User: The target is sulfopyruvate decarboxylase from the Asgard group, possibly a single domain of it: MKLMKGYEVIEKLKDYIDENDIIVGSTGNISREVFHILDQPQVYLRGSLGLQMSVGLGIALEEKKRKIIVILGDGSFLMGMSSIVTSSYYKPSNLKILILDNAEYYTTGGQKTVSSAINFTKLLKSVEASFKRSKNASEESINQDLSDFFNLQGFSILHLNIESGKKPLANIPWHPEEITKRMQKKIS

The starting design is a 68-residue minibinder: MDRRAAERFLALVLGGRPDDSARYAEIDGDALRELAREYFGERDDDFVFDSDEIARFVRDLYRQAKNS

Here is the predicted structure of the unmutated complex.
């Protein structure tokens, strides 16, 4: 069974998110792919990989009318694992955590992570959430997995094994300030 | 200054004014931690914020921006 790449999964997210939902992301290739593919409000953290879930949770505790969608690679998830427990404690109904796992720190040239040592099905059983699932990202099941993840009410966690690789995007090696300015132009 | 990064974060996620709102923000995680240190009044360099403290800080920051 062929694993989907991260950008292929991100492309399908368009069917489930509203233009004013908020995405909180990792640094690196996932953030570049999200930036190029989706047009929702987006926040990403640089310089500290472990804060994304805590930031998303904080927004979700106050912003009740939008979905807050945290998109993590396996490296960012590992750096901030304690945040899954904190998120489960609060269980905000609008928080959706999507983990895209290729067992690599893709941004750093494909060094392997230790995420392959985790049985995510068992890990998620220990975490209280309205929806929790660990699957291979496959074209045969992805629509059902995403539909279940987004459409069920309540705090949700979806872990997807994906294939390594990035979309051949236009080379836009912008400084963070330049990325912000380009996004402002797109909105105006 | 790091304060400006927090202000951009709040303006972006709240939608700001539609004509000049940016929908994308990059926030330095070390800057976010420094702002949390100011918010909680911590002065101990060994202090490490846990995930609950960061989430509560971000919640309160979002609330303040929403009410401004």
């Amino acid at each position: 069974m062929k694993l989907m790449k991260g950008y292929e999964v991100i492309e399908k997210l368009k069917d489930y998110i509203d233009e004013n939902d908020i995405i909180v992301g990792s640094t690196g290739n996932i953030s570049r792919e999200v930036f190029h593919i989706l047009d929702q409000p987006q926040v990403y953290l640089r310089g500290s990989l472990g804060l994304q879930m805590s930031v998303g949770l904080g927004i979700a505790l106050e912003e009740k009318k939008r979905k807050i969608i945290v998109i993590l690679g396996d490296g960012s998830f590992l750096m901030g694992m304690s945040s899954i427990v904190t998120s489960s404690y609060y269980k905000p109904s609008n928080l959706k955590i999507l983990i895209l796992d290729n067992a690599e720190y893709y941004t750093t040239g494909g060094q392997k992570t230790v995420s392959s040592a985790i049985n995510f099905t068992k890990l998620l059983k220990s975490v209280e959430a309205s929806f929790k699932r660990s699957k291979n990202a496959s074209e045969e099941s992805i629509n059902q997995d995403l539909s279940d993840f987004f459409n069920l009410q309540g705090f949700s966690i979806l872990h997807l094994n994906i294939e390594s690789g990035k979309k051949p995007l236009a080379n836009i090696p912008w400084h963070p300030e330049e990325i912000t300015k380009r996004m402002q132009k797109k909105i105006s | 200054m790091d304060r400006r990064a927090a202000e951009r974060f709040l303006a972006l996620v709240l939608g700001g004014r539609p004509d000049d709102s940016a929908r994308y923000a990059e926030i330095d995680g070390d800057a976010l931690r420094e702002l949390a240190r100011e918010y909680f009044g911590e002065r101990d360099d060994d202090f490490v914020f846990d995930s609950d403290e960061i989430a509560r800080f971000v919640r309160d920051l979002y609330r303040q921006a929403k009410n401004s």

How does it sit?

Advisor: Every structure and binding effect here is a computational prediction rather than a measurement. The binder's strand pairs backbone to backbone with the target's strand at Gln42, Tyr44 and Arg46. Its third helix lies along the target helix running from Leu51 to Glu63, while Phe9, in its first helix, rests on the target's Val43, Val55 and Ile59.

User: Val58, in the binder's third helix, packs against the target's Val55 and Gly58. How does predicted affinity change with Val58Phe?

Advisor: It falls. Phenylalanine keeps only the Val55 contact and the binder shifts, losing the salt bridge from its Glu26 to the target's Arg46. The ring is probably too bulky for where the helices meet.

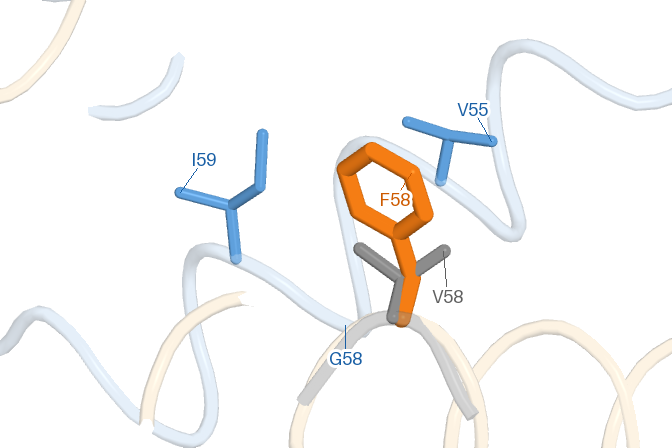
Val58Phe near the target's Val55, Gly58 and Ile59, with the old side chain gray, the new one orange and target residues blue. The close-ups each come from a single predicted structure, whose polar contacts are dashed; only those that persist from model to model count as bonds in the text.

User: The binder's strand residue Asp28 only grazes the target's Arg46. Does Asp28Ile make it stickier?

Advisor: No, it is predicted to be less sticky. Isoleucine reaches the target's Leu49, but the binder adopts a different pose. The new hydrophobic contact may favor an arrangement that fits less well overall.

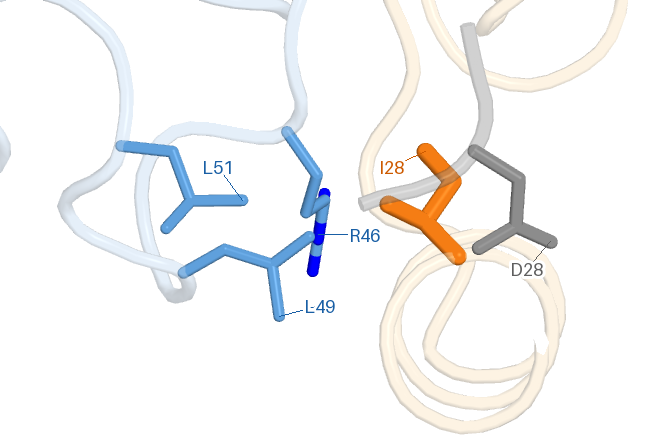
Asp28Ile with the target's Arg46, Leu49 and Leu51.

User: Lys66, late in the binder's third helix, forms a salt bridge with the target's Glu62 and hydrogen-bonds to its backbone. If the current lead acquires Lys66Trp, which way would binding move?

Advisor: Probably nowhere; the prediction stays flat. Tryptophan finds no lasting contact, so the lysine's bonds seem dispensable, perhaps because the binder's Arg63 also pairs with Glu62.

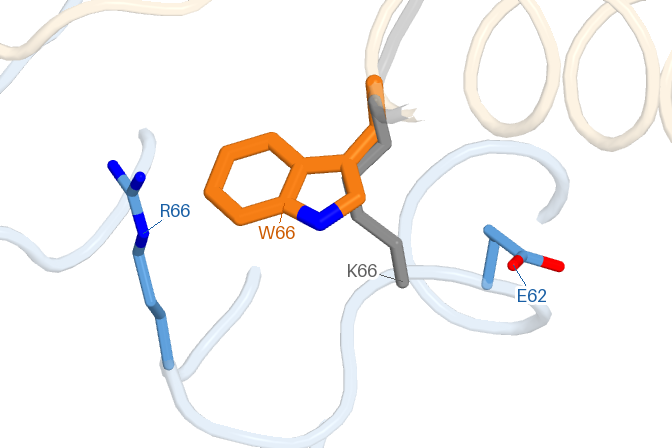
Lys66Trp with the target's Glu62 and Arg66.

User: In the same helix, the binder's Arg59 lies against the target's Gly58 and Leu61. What does Arg59Lys do to predicted affinity?

Advisor: It holds steady. Lysine keeps both contacts and adds a salt bridge to the target's Glu62. One long, flexible, positive side chain apparently stands in for the other.

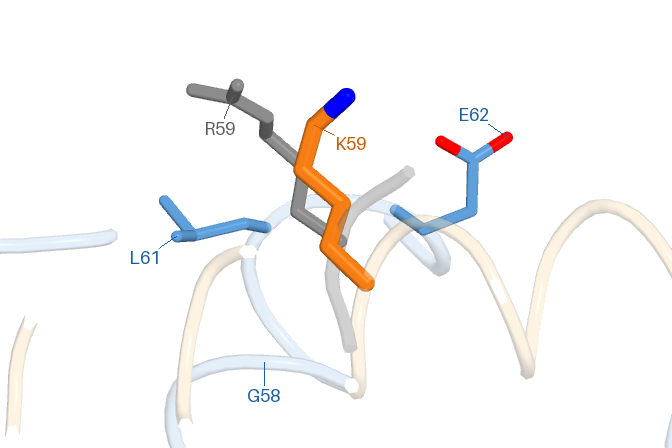
Arg59Lys beside the target's Gly58, Leu61 and Glu62.

User: Is the binder stickier with Arg59Ile at that same spot over the target's Gly58 and Leu61?

Advisor: No, it is predicted to be far less sticky, and no reliable pose emerges. Since lysine is tolerated, the site may need a slender chain with a positive tip near the target's Glu62. Branched, uncharged isoleucine offers neither.

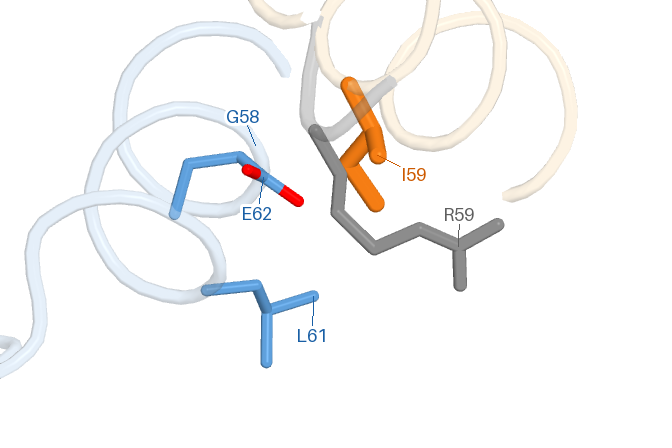
Arg59Ile and the target's Gly58, Leu61 and Glu62.

User: Ile54, also in the binder's third helix, packs on the target's Leu51 and Ser54. Where would Ile54Ala take binding?

Advisor: Downward, most likely. Alanine only brushes Ser54, and the pose shifts. The binder's Leu10, Leu14 and Leu32 pick up contacts, but these apparently cannot replace isoleucine's hydrophobic bulk against the target's Leu51.

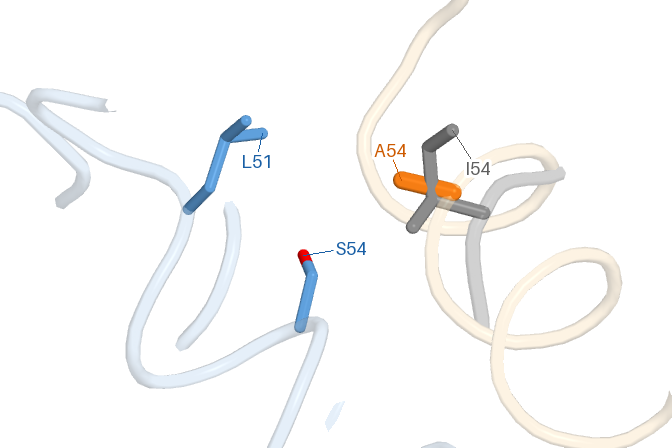
Ile54Ala facing the target's Leu51 and Ser54.

User: Early in that helix, the binder's Ser51 touches the target's Ser83 and hydrogen-bonds to Thr86, while its backbone bonds to Ser54. Describe predicted affinity after Ser51Ala.

Advisor: It stays about level. The pose shifts and the Thr86 bond goes, but the other two contacts survive. The serine hydroxyl seems to add little.

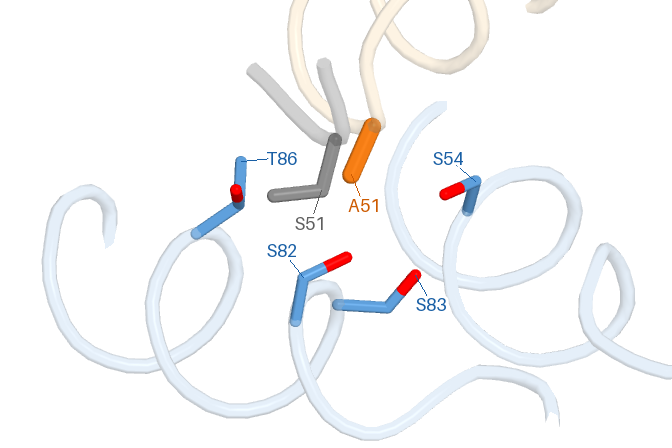
Ser51Ala among the target's Ser54, Ser82, Ser83 and Thr86.

User: One turn along, the binder's Ala55 sits against the target's Leu57. Does Ala55Asn make it stickier?

Advisor: No, predicted binding is far weaker, and the binder cannot be placed with confidence. Asparagine probably crowds a tight spot and pushes a polar amide against a hydrophobic surface.

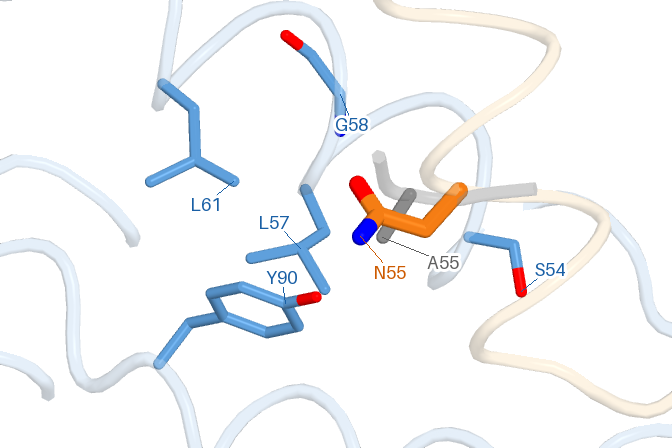
Ala55Asn with the target's Ser54, Leu57, Gly58, Leu61 and Tyr90.

User: Back to the binder's Ser51, next to the target's Ser54, Ser83 and Thr86. Which way would binding go with Ser51Leu?

Advisor: It is expected to stay flat. Leucine keeps the backbone bond and packs on the target's Ser82 and Ser83. The pose shifts, costing the binder's Glu26 its salt bridge and Ile54 a contact. There seems to be room for a larger residue, but no reward.

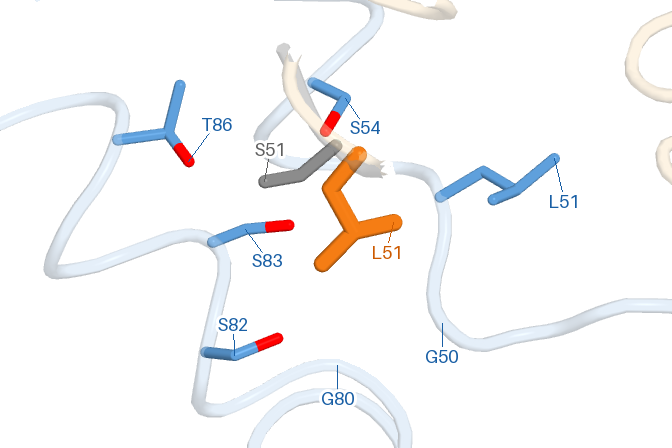
Ser51Leu near the target's Ser54, Ser82, Ser83 and Thr86.

User: What happens to predicted affinity when Val58Arg replaces the binder's valine against the target's Val55 and Gly58?

Advisor: It drops sharply, leaving no trustworthy pose. As with phenylalanine, size is the likely problem, and arginine would also bury a charge between the helices.

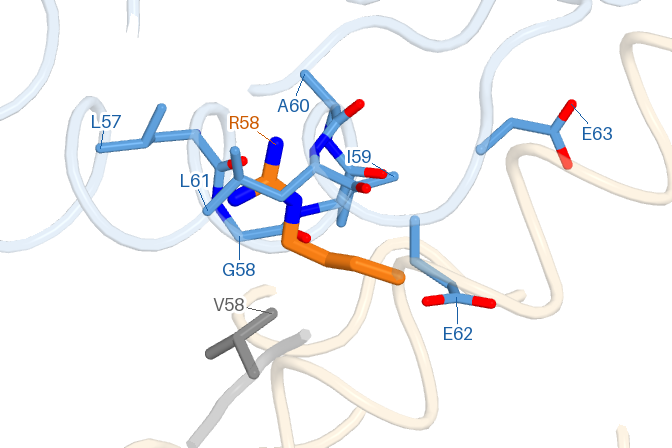
Val58Arg laid onto the earlier design's pose, near the target's Leu57 through Glu63.

User: Gly29, at the start of the binder's second helix, makes a backbone hydrogen bond with the target's Arg46. Is the Gly29Ala candidate stickier?

Advisor: No, about equally sticky in the prediction. The bond persists and the methyl touches the target's Ser48. Elsewhere, the binder's Asp20 gains a salt bridge to the target's Arg182, while its Arg33 and Ile54 lose touch with the target's Leu51. These changes may cancel out.

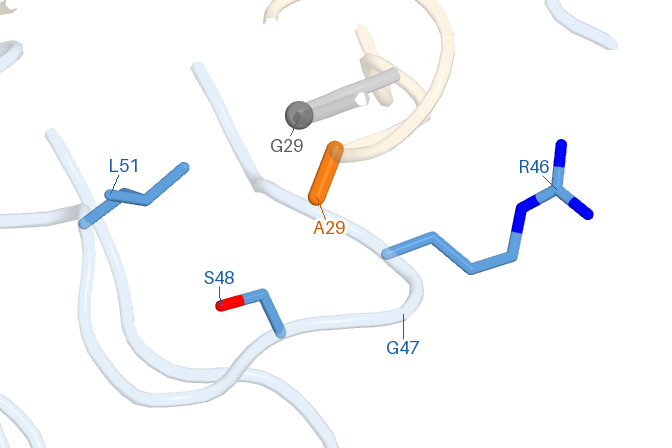
Gly29Ala beside the target's Arg46, Gly47, Ser48 and Leu51.

User: In that second helix, the binder's Arg33 hydrogen-bonds to the target's Ser48 and leans on Leu51. Suppose the current lead takes Arg33His: which way does binding move?

Advisor: Probably neither way. Histidine hardly reaches Leu51, while the binder's Arg8 and Glu26 gain contacts with the target's Ile187 and Thr180, respectively. Either those compensate or the arginine contributes little.

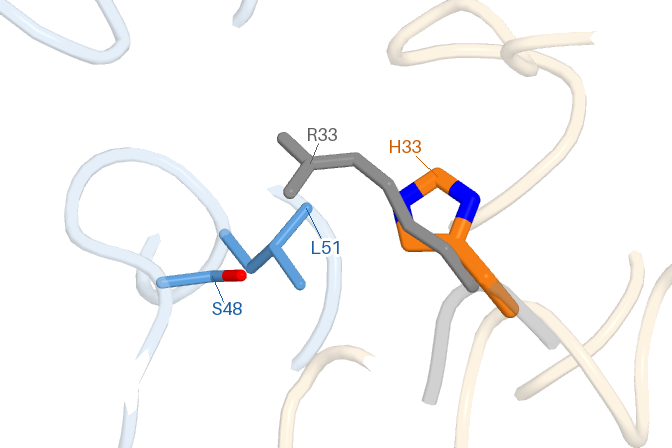
Arg33His with the target's Ser48 and Leu51.

User: How does predicted affinity respond to Ser51Glu, where the binder's serine meets the target's Ser54, Ser83 and Thr86?

Advisor: It is essentially unchanged. Glutamate hydrogen-bonds to the target's Ser82 instead of Thr86 and keeps the other contacts. This polar patch appears to accommodate even a charge.

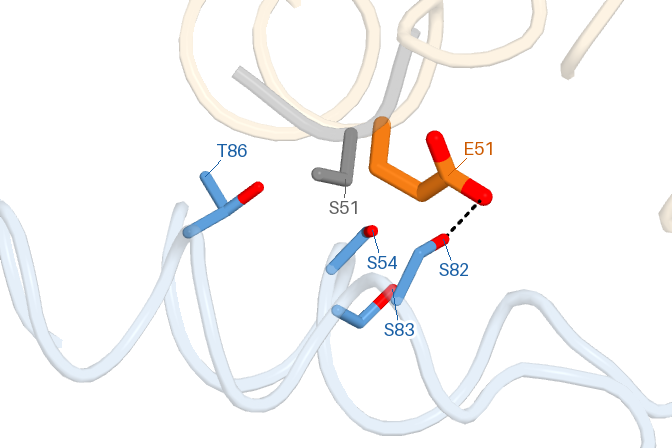
Ser51Glu among the target's Ser54, Ser82, Ser83 and Thr86.

User: Glu26, in the binder's strand, packs on the target's Arg46 and Pro176 and forms a salt bridge with that arginine. Does Glu26Val make the binder stickier?

Advisor: Yes, it is predicted to be stickier, and this candidate becomes the current lead. Valine packs on the target's Arg46 and Trp174. The pose shifts, and the binder's Tyr24 leaves the target's Ile179 and hydrogen-bonds to the backbone of Pro173. Valine favors strands, and its nonpolar packing plausibly outweighs the lost salt bridge.

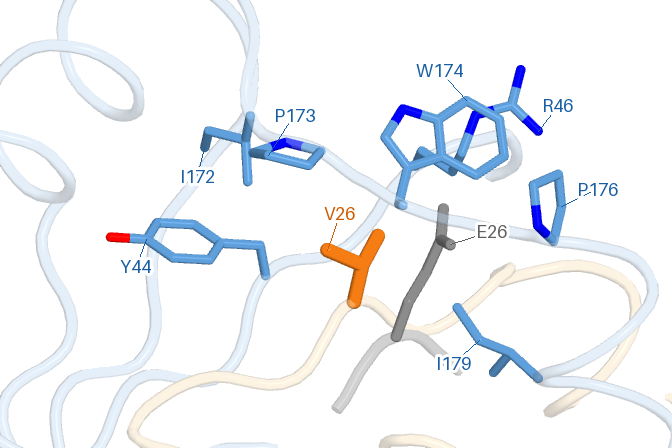
Glu26Val with target residues including Tyr44, Arg46, Pro173, Trp174 and Pro176.

User: With Val26 in place, the binder's Ser51 still touches the target's Ser83 and bonds to Thr86. Where would Ser51Pro send binding?

Advisor: Most likely it stays put. Proline packs on the target's Ser82, Ser83 and Thr86, with a backbone bond to Ser54, and the pose shifts, trading several contacts elsewhere. Proline is often tolerated in a helix's first turn, and this position seems indifferent to its side chain.

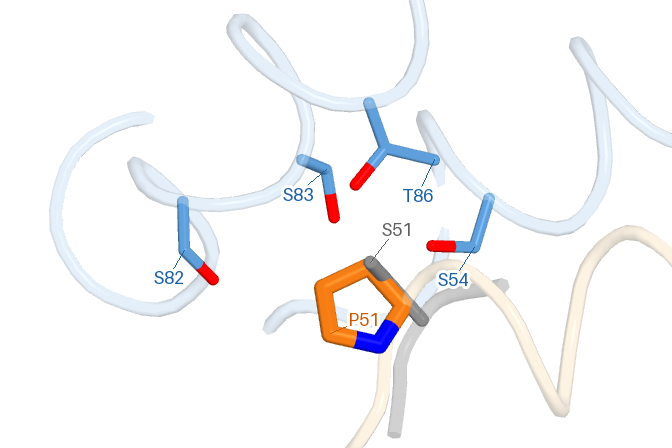
Ser51Pro next to the target's Ser54, Ser82, Ser83 and Thr86.

User: Leu14, in the binder's first helix, only skims the target's Ile179 and Arg182. Describe the change in predicted affinity from Leu14Ala.

Advisor: It rises, so the current lead now carries Ala14 as well as Val26. Alanine just brushes Ile179, which does not explain the gain. Elsewhere, the binder's Ala6, Val26 and Tyr39 gain contacts with the target's Pro41, Tyr44 and Ile187, respectively. Trimming the leucine may let the binder settle more closely.

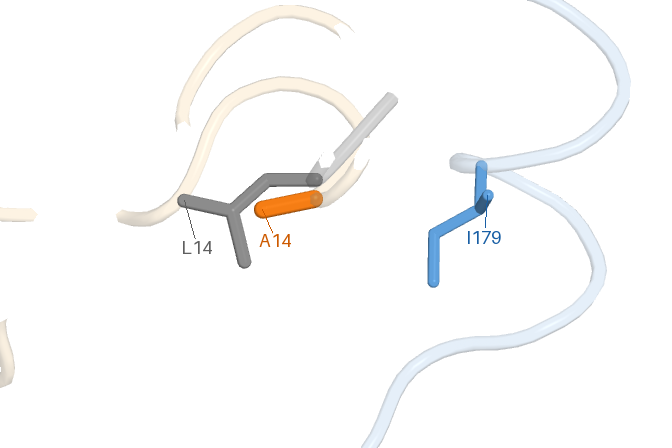
Leu14Ala near the target's Ile179.

User: In that helix, the binder's Leu10 now packs on the target's Pro41 and Val43. Is Leu10Gln stickier?

Advisor: No, less sticky according to the prediction. Glutamine holds no stable contact, the pose shifts, and the binder's Ala6 and Leu12 lose their packing too. A polar amide probably cannot anchor the helix on this nonpolar patch.

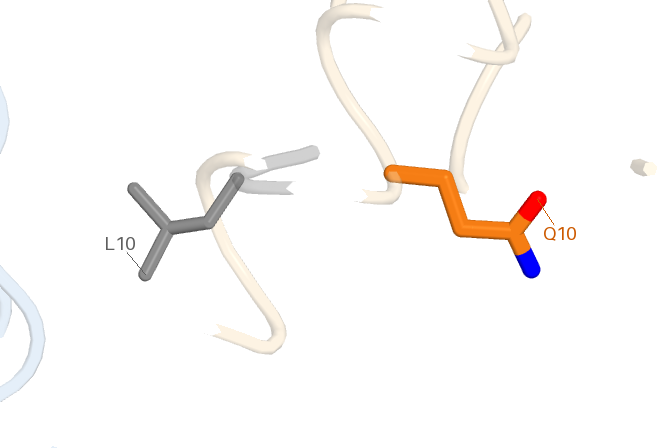
Leu10Gln, with the old binder laid onto the new pose and no target residue close enough to draw.

User: Which design is best overall?

Advisor: The one carrying Leu14Ala/Glu26Val, which has a confidently modelled interface and is predicted to bind far better than the start: MDRRAAERFLALVAGGRPDDSARYAVIDGDALRELAREYFGERDDDFVFDSDEIARFVRDLYRQAKNS

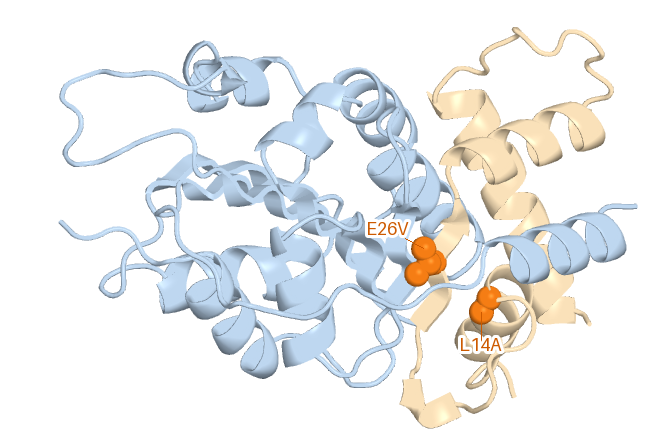
The final complex, with the target pale blue, the binder pale orange and the side chains that differ from the start as orange spheres.

User: So what does this target want from a binder?

Advisor: The predicted interface rests on backbone pairing from binder residues 23, 25, 27 and 29 to the target's Gln42, Tyr44 and Arg46, together with close helix packing. In the binder's strand, the predictions favor valine over glutamate at 26, beside the target's Trp174, and aspartate over isoleucine at 28. In its first helix, they favor hydrophobic leucine at 10, against the target's Pro41 and Val43, and small alanine at 14.

The binder's third helix looks the most demanding. The predictions favor hydrophobic bulk at 54, tiny alanine at 55, compact valine at 58, and arginine or lysine at 59. They disfavor large or charged groups at 58, asparagine at 55 and isoleucine at 59. Binder position 51 accepts varied side chains, and 29, 33 and 66 each tolerate the substitution tried, so an extra hydrogen bond or salt bridge appears to matter less than a snug fit along the target's helix.